# Nanobody interactions with a pit viper pyrin domain protein

The target is pyrin domain-containing protein 1 from Crotalinae.

Target sequence: MSVSVRDYIGKVLRDLTDDEFRRFKANLRDYQVGPGYENIPRGQLQNADALTVSDLLISYYCEDYAMEVASAVLMASNCMPQAQMLLGR

Starting nanobody, numbered sequentially like the target: EVQLVESGGGLVQPGGSLRLSCAASGRSPEYTFLGWYRQAPGKGRELVAGITWDNGAIGYADSVKGRFTISRDNAKNTLYLQMNSLRPEDTAVYYCAFVRFERSDGPTYTYYYWGQGTLVTVSS

Structure prediction before any mutation:
Amino acid sequence: MSVSVRDYIGKVLRDLTDDEFRRFKANLRDYQVGPGYENIPRGQLQNADALTVSDLLISYYCEDYAMEVASAVLMASNCMPQAQMLLGR
Amino acid sequence: EVQLVESGGGLVQPGGSLRLSCAASGRSPEYTFLGWYRQAPGKGRELVAGITWDNGAIGYADSVKGRFTISRDNAKNTLYLQMNSLRPEDTAVYYCAFVRFERSDGPTYTYYYWGQGTLVTVSS
């Protein structure tokens, strides 16, 4: 059974250590998103867990762009195994 | 359809350098992600360097960070991997991948275009 984009992003983000997840959220806050999109506010990311961050990604960027943003931010956070997991879906 | 051709592999001594190229032919520049993967004998395929299509965000695996540099030439539709300070553990077949997300009547799918691979051997 295929896992939703939201659940898959959440699963991948839960694979990060606490330090990696903090770095991921910081890089997501500052990621240069494309035209017509806005960055997720720092206040919404500060205490968000993996599933909440996945929800925010989908809410702000929809499924297709959320996958791209999450993959790019994982790469920028030096979380390449997790980036590879997300890209392999 | 897109065809990818890698080149630049070969035999090199430890500490040496190689530059890999991946030329894409055909149409469809609507990629999401471009990357270099490698596969050592008996191991799985590992993403070692990647660059996003839209804004050029770059990432590296810890094992190659500081030694490898990914870049692209939009005019030539070519992806590069500059490999410096090569080590025996870098020995692998290197593959370029151009990746796009494709939406059909359901969840988004990841679609890969792969090259045939180029062998890099690092040996004394």

All structures here are predictions, and every change in binding is a computational model's assessment of them, not a measurement.

## CDR2 and the flanking CDR3 loop

Step 1 replaces T with F at position 52, in the binder's CDR2. The modelled interaction stays about as strong. T52 rests against target A72, whereas the ring spreads along the same helix to E68, S71 and M75 as well. Elsewhere, the binder loses hydrogen bonds to the backbone of target Q32 and G88, and its packing on N78. More local contact brings no net gain, and the starting design remains the incumbent, the best design so far.

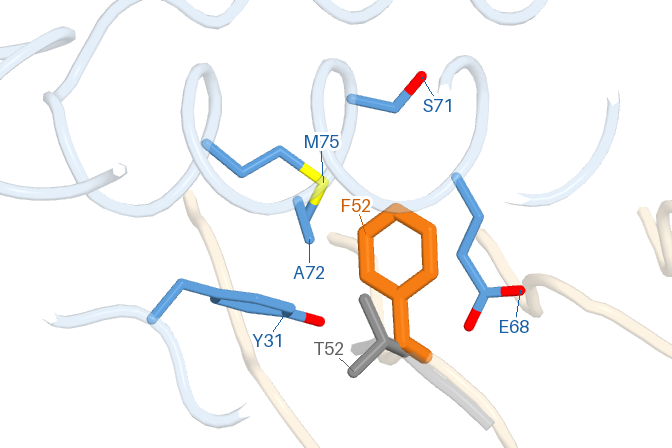
T to F at position 52, with the old side chain gray, the new one orange and target Y31, E68, S71, A72 and M75 blue. In every panel, a dashed line is a polar contact in that particular model; only those that persist from model to model count as bonds in the text.

Step 2 combines G to S at position 59 in CDR2 with Y to F at position 112 in CDR3. The modelled interaction gets much weaker. In the incumbent, G59 grazes target M75 and M80, while Y112 lies against L87 and G88 and hydrogen-bonds to their backbone. The variant has no reliable predicted pose. Crowding at 59 or the missing hydroxyl at 112 could be responsible.

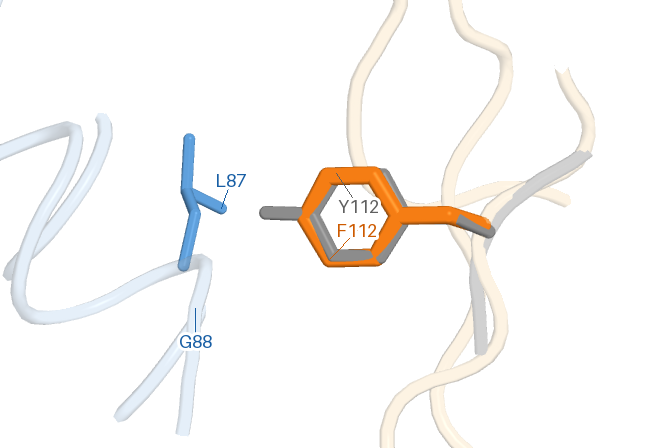
Y to F at position 112, laid onto the incumbent's pose beside target L87 and G88.

Step 3 pairs T to Y at position 52 with G to M at position 59. The result is a far weaker modelled interaction. Both replacements add bulk to CDR2, where T52 meets target A72 and G59 sits by M75 and M80. Crowding is plausible, but the variant cannot be placed with confidence, and neither replacement can be singled out.

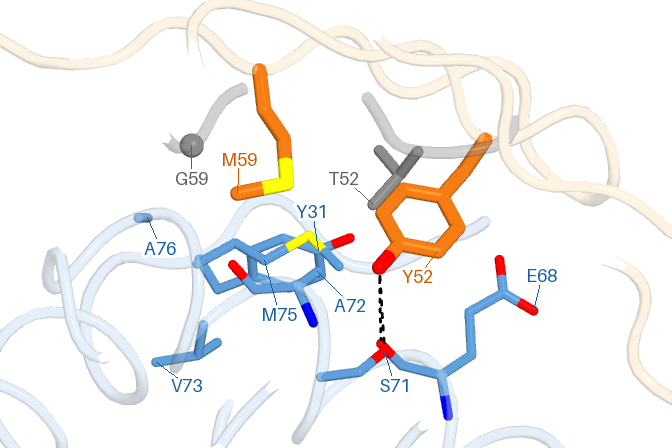
T to Y at position 52 and G to M at position 59, near target Y31, E68, A72, M75 and A76.

Step 4 changes A to V at position 57 in CDR2. The modelled interaction becomes much stronger, and this design is the new incumbent. A57 lightly touches target Y31, A72 and M75; valine keeps those touches and reaches A76. A small branched side chain may fill this largely nonpolar spot better. Still, the contacts hardly explain so large a gain, especially as those lost in step 1 disappear here too.

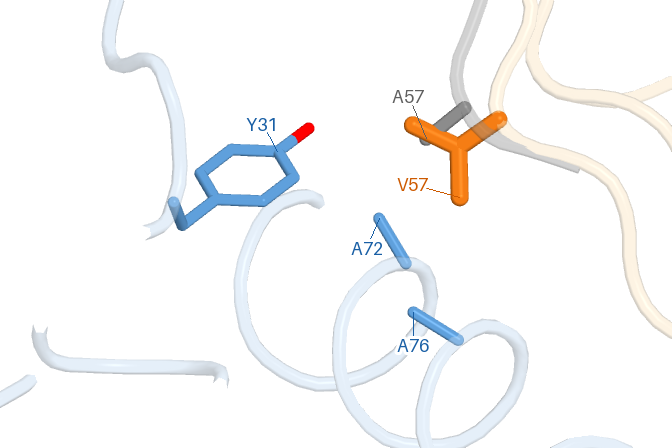
A to V at position 57, beside target Y31, A72 and A76.

Step 5 makes the replacement D to G at position 105 in CDR3. The modelled interaction is essentially unchanged, so the incumbent stays. Neither residue keeps in contact with the target, which probably explains why removing a charge here matters so little.

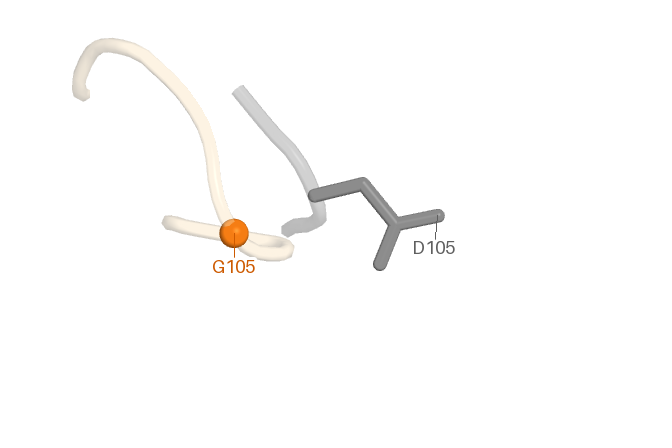
D to G at position 105, with no target residue close enough to draw.

Step 6 returns to T to F at position 52, now with V57 present. This time the modelled interaction gets weaker. As before, the ring extends from target A72 to E68, S71 and M75, so its contacts do not explain the difference. F52 and V57 may compete for room around A72 and M75. The effect of a replacement can depend on its neighbours.

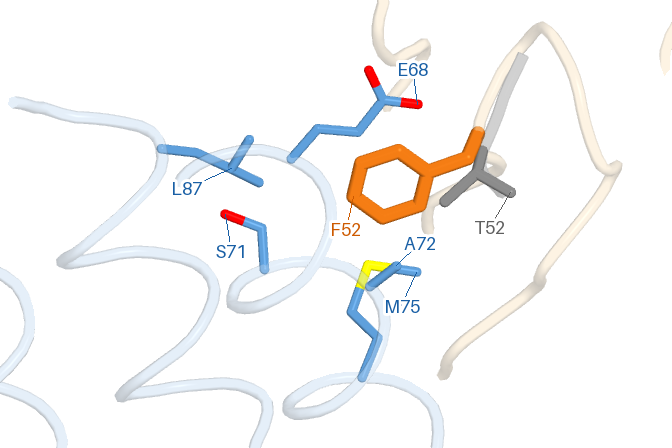
T to F at position 52, near target E68, S71, A72, M75 and L87.

Step 7 tries G to D at position 59 alone. The modelled interaction weakens sharply, and no trustworthy pose emerges. G59 lies just against target M75 and M80, a poor setting for a carboxylate. Since the variants carrying serine and methionine here also lose their pose, the likelier common cause is a lack of room for a side chain, or a backbone shape that needs glycine.

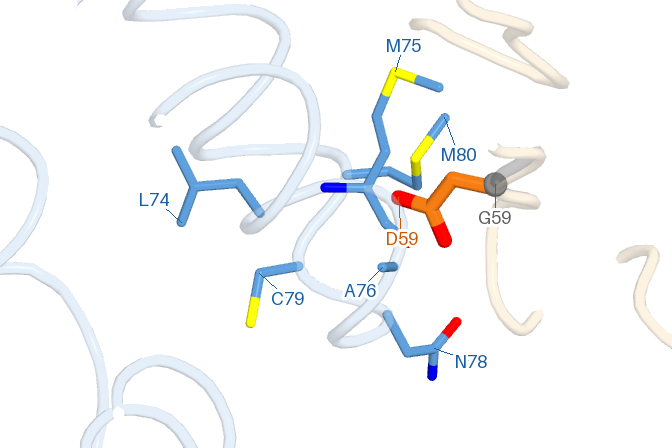
G to D at position 59, laid onto the incumbent's pose near target M75, A76, N78 and M80.

## CDR1 and the residues around target E68

Step 8 brings two replacements to CDR1: Y to I at position 31 and T to V at position 32. The modelled interaction gets stronger, and both are carried into the new incumbent. Binder position 31 has no lasting target contact before or after. V32 packs on target E68 as threonine does, with a methyl in place of the hydroxyl. Binder R103 even loses its salt bridge to target D64. The contacts do not account for the gain, which belongs to the pair.

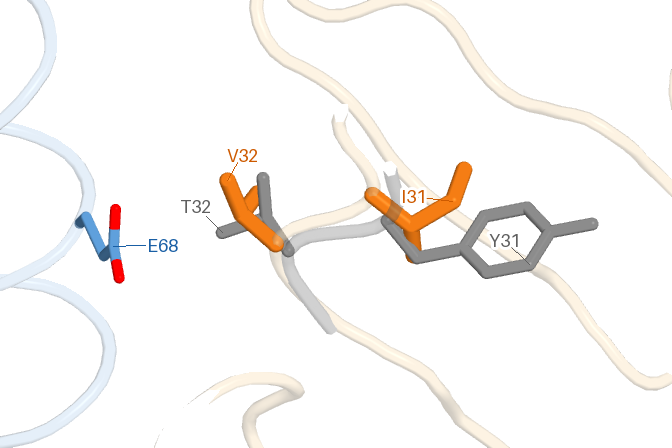
Y to I at position 31 and T to V at position 32, with target E68.

Step 9 alters CDR3 with F to K at position 101 and Y to E at position 109. A much weaker modelled interaction follows. F101 packs on target M67, E68 and L87, whereas lysine only brushes L86, L87 and R89. Glutamate at 109 gives up tyrosine's faint contact with target R89, and binder T110 loses its hold on L87. Trading rings for charges seems to loosen the loop, though each replacement's share is unknown.

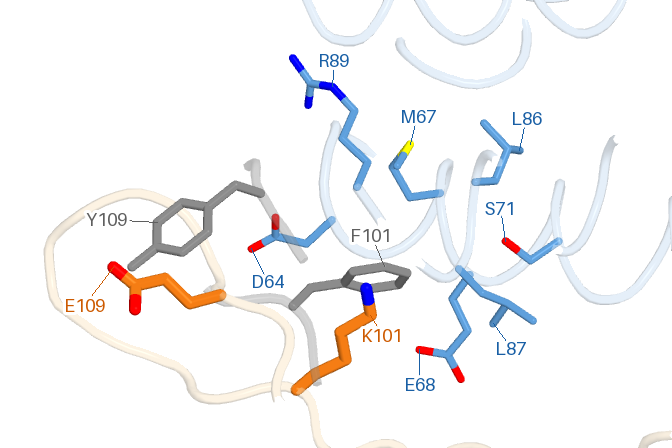
F to K at position 101 and Y to E at position 109, near target M67, E68, L86, L87 and R89.

Step 10 changes D to E at position 54 in CDR2. The modelled interaction holds level, and the incumbent is kept. Either acid places a negative charge close to target E68, so the expected repulsion persists. Neighbouring CDR2 residues gain contacts with target Q32, M75 and A76, without a net benefit.

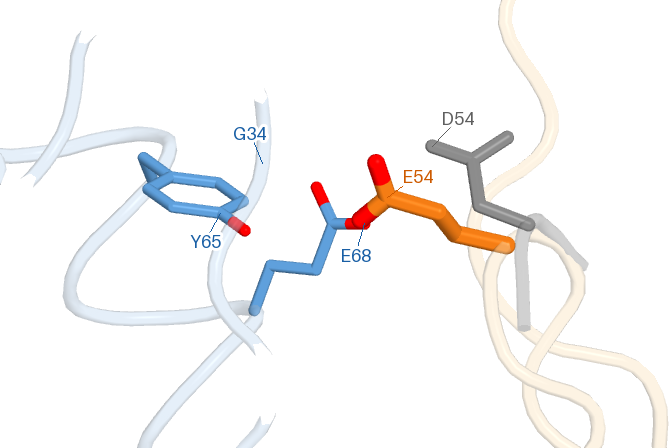
D to E at position 54, near target G34, Y65 and E68.

## CDR3 and its CDR2 neighbours

Step 11 joins I to Y at position 58 in CDR2 with T to A at position 108 in CDR3. The modelled interaction is greatly weakened. Either residue at 58 only skims target M75. T108 hydrogen-bonds to target E63 and D64, while alanine retains only the bond from its backbone to R89. Binder F101 also slips off L87. The lost hydroxyl is a plausible cause, but the bulkier residue at 58 may contribute.

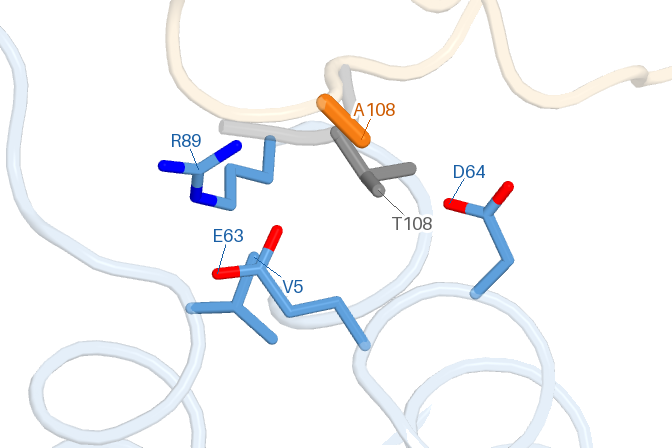
T to A at position 108, near target V5, E63, D64 and R89.

Step 12 replaces P with Y at position 107 in CDR3. No appreciable change appears in the modelled interaction, and proline stays. P107 makes glancing contact with target S2, E63 and R89, and tyrosine with just S2 and E63. This position appears peripheral, with little for a large ring to pack against.

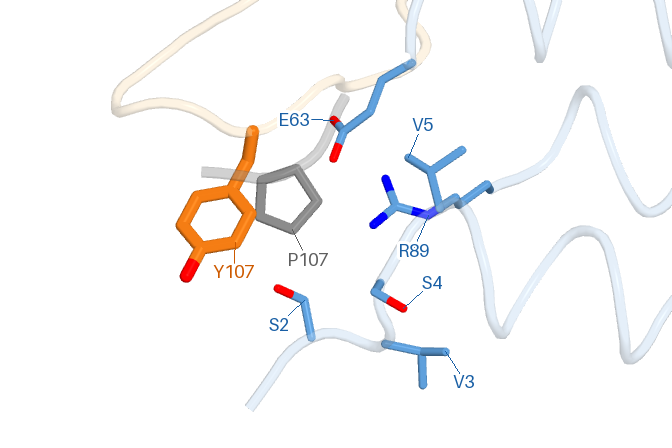
P to Y at position 107, near target S2, V5, E63 and R89.

Step 13 combines T to E at position 52 with F to Q at position 101. The modelled interaction gets far weaker, with no dependable pose. In the incumbent's arrangement, glutamate would bring charge beside target A72, and glutamine would replace the ring lying on M67, E68 and L87. Either could disrupt nonpolar packing.

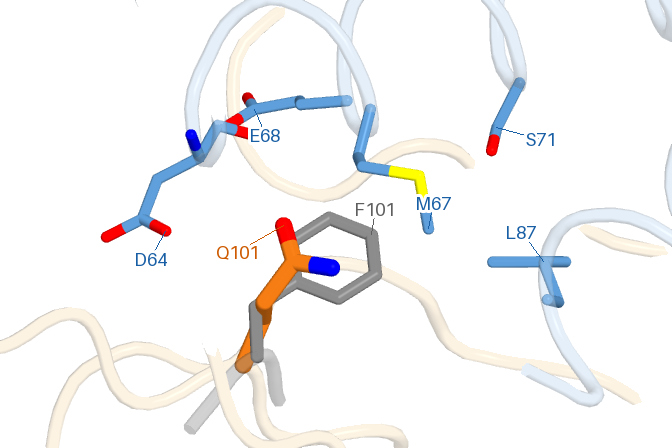
F to Q at position 101, laid onto the incumbent's pose near target D64, M67, E68 and L87.

Step 14 tests D to N at position 54. The modelled interaction is neither stronger nor weaker to any real degree, so the incumbent stands. The neutral amide turns a like-charge encounter with target E68 into a hydrogen bond. Binder R103 regains its salt bridge to target D64, while F101 gains D64 and loses L87. Relieving the repulsion at 54 is apparently not enough by itself.

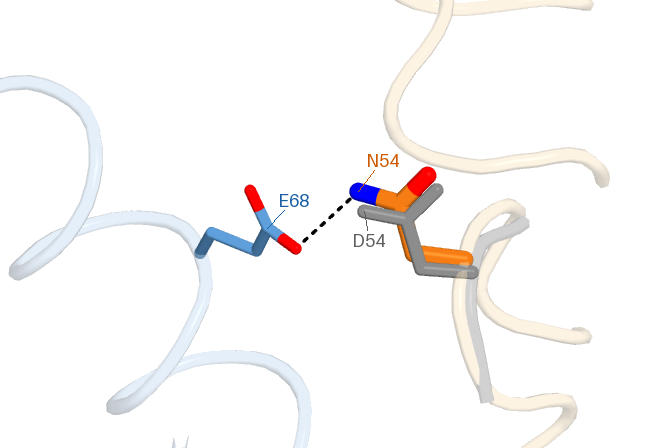
D to N at position 54, beside target E68.

Step 15 introduces D to Y at position 54 and F to M at position 101. Together they weaken the modelled interaction. Y54 packs on target G34, P35 and Y65, and its backbone hydrogen-bonds to E68. M101 keeps target M67 and gains D64 but lets go of E68 and L87, while binder E30 comes near the like-charged D64. A flexible methionine may be a poor substitute for the ring, although its effect is not isolated.

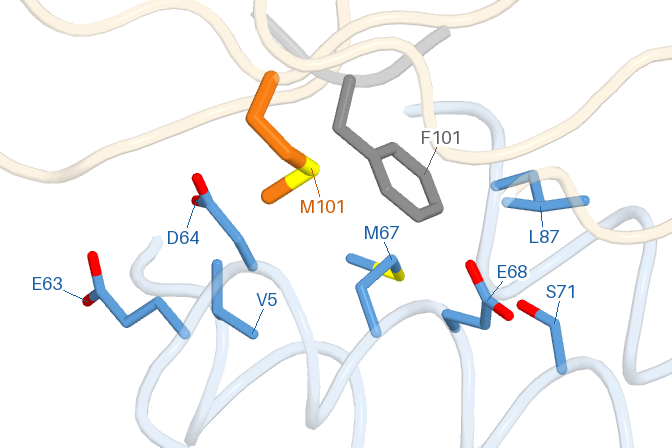
F to M at position 101, near target D64, M67, E68 and L87.

Step 16 pairs D to S at position 54 with F to Y at position 101. The modelled interaction loses a great deal of strength. S54 trades the repulsion with target E68 for a hydrogen bond, as asparagine does harmlessly in step 14. Y101 packs only on target M67, losing E68 and L87. Suspicion therefore falls on position 101, where even an added hydroxyl may not fit, but serine is not tested alone.

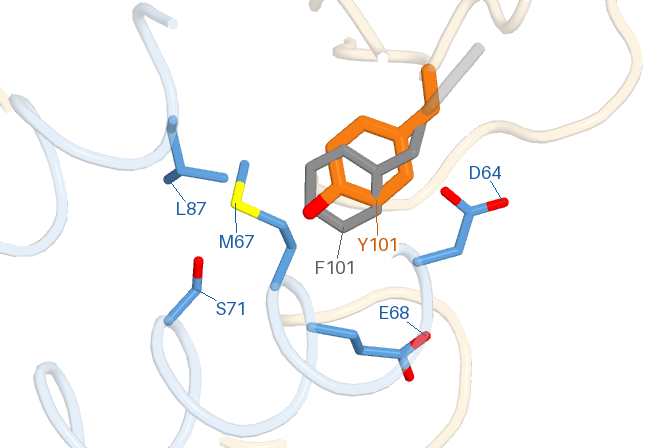
F to Y at position 101, near target D64, M67, E68 and L87.

Step 17 makes the replacements G to S at position 59 and T to R at position 108. They leave the modelled interaction far weaker and the pose uncertain. Arginine might seem suited to target E63 and D64, but it is much longer than the threonine that hydrogen-bonds to them. Serine also occupies the seemingly tight spot by target M75 and M80, so the result says little about arginine itself.

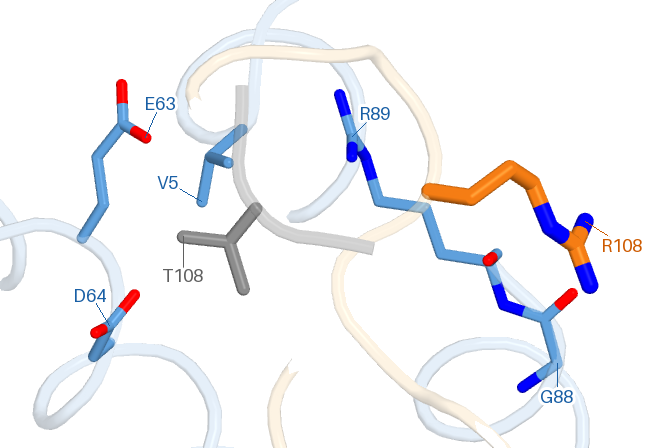
T to R at position 108, laid onto the incumbent's pose near target E63, D64 and R89.

Step 18 changes T to D at position 110 in CDR3. The modelled interaction gets weaker. T110 packs on target L87, hydrogen-bonds to its backbone and pairs backbone to backbone with R89. Aspartate keeps none of these contacts, plausibly because it lacks both a donor hydroxyl and a methyl. Binder F101 also leaves E68 and L87, and new loop contacts with target V5, Y8 and D64 do not make up the loss.

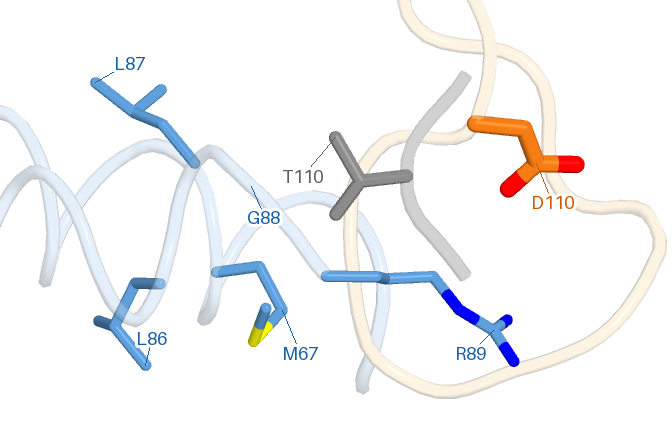
T to D at position 110, near target M67, L87, G88 and R89.

## The tip of CDR2

Step 19 combines D to R at position 54 with N to D at position 55. The modelled interaction gets stronger, and this design becomes the incumbent. Position 54 no longer sets a negative charge against target E68; arginine packs on target Y37 and Y65. D55 keeps asparagine's hydrogen bond to target Y31, adds one to Y65 and packs on both rings, though its own charge now lies near E68. The backbone at both positions hydrogen-bonds to E68.

The pose shifts as well: binder V57 settles on target Y31, T52 reaches E68, and F101 leaves E68 and L87. Closer engagement of the target's tyrosines may explain the gain, but neither replacement can take the credit alone.

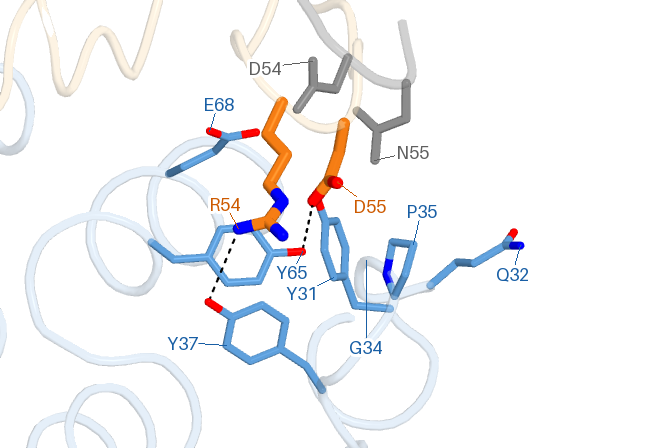
D to R at position 54 and N to D at position 55, near target Y31, Y37, Y65 and E68.

## What the predictions favor for this target

The best design carries I31, V32, R54, D55 and V57, and its modelled interaction is far stronger than that of the starting nanobody.

Its sequence: EVQLVESGGGLVQPGGSLRLSCAASGRSPEIVFLGWYRQAPGKGRELVAGITWRDGVIGYADSVKGRFTISRDNAKNTLYLQMNSLRPEDTAVYYCAFVRFERSDGPTYTYYYWGQGTLVTVSS

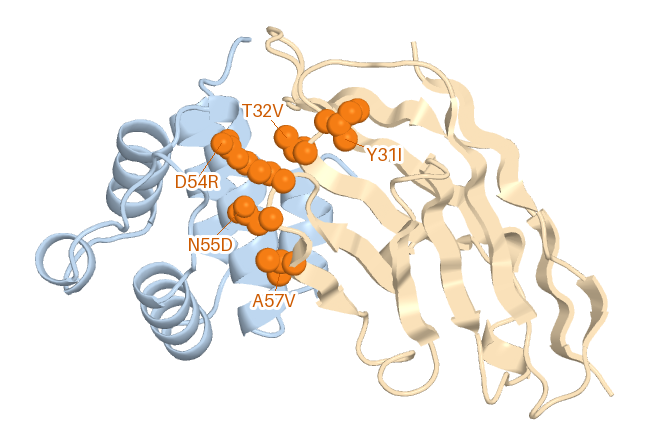
The whole final complex, with the target pale blue, the binder pale orange and the side chains that differ from the start as orange spheres.

In CDR2, the predictions favor modest side chains against the target helix bearing A72 and M75. Valine at binder position 57 gives the clearest single gain, with threonine retained at 52 and glycine at 59. At the tip, R54 and D55 are favored as a pair, engaging target Y31, Y37 and Y65. In CDR1, I31 and V32 are likewise supported only together.

In CDR3, the predictions favor phenylalanine at 101 against target M67: its other partners vary, and every variant replacing it fares worse, though always with a second replacement. T110 supplies packing and a hydrogen bond at target L87. Y112 does the same and, like T108, is best kept on the evidence of paired replacements. Binder F33 on target M75 and L87, and framework R45 and L47 around Q84, contribute contacts from start to finish but are untested.

The predictions argue against adding a side chain at binder position 59, a ring at 52 alongside V57, or aspartate at 110. They show little to gain from the replacements tried at 105 and 107, or from merely neutralizing 54. They favor compact nonpolar packing and well-placed hydrogen bonds over added bulk or simple charge matching.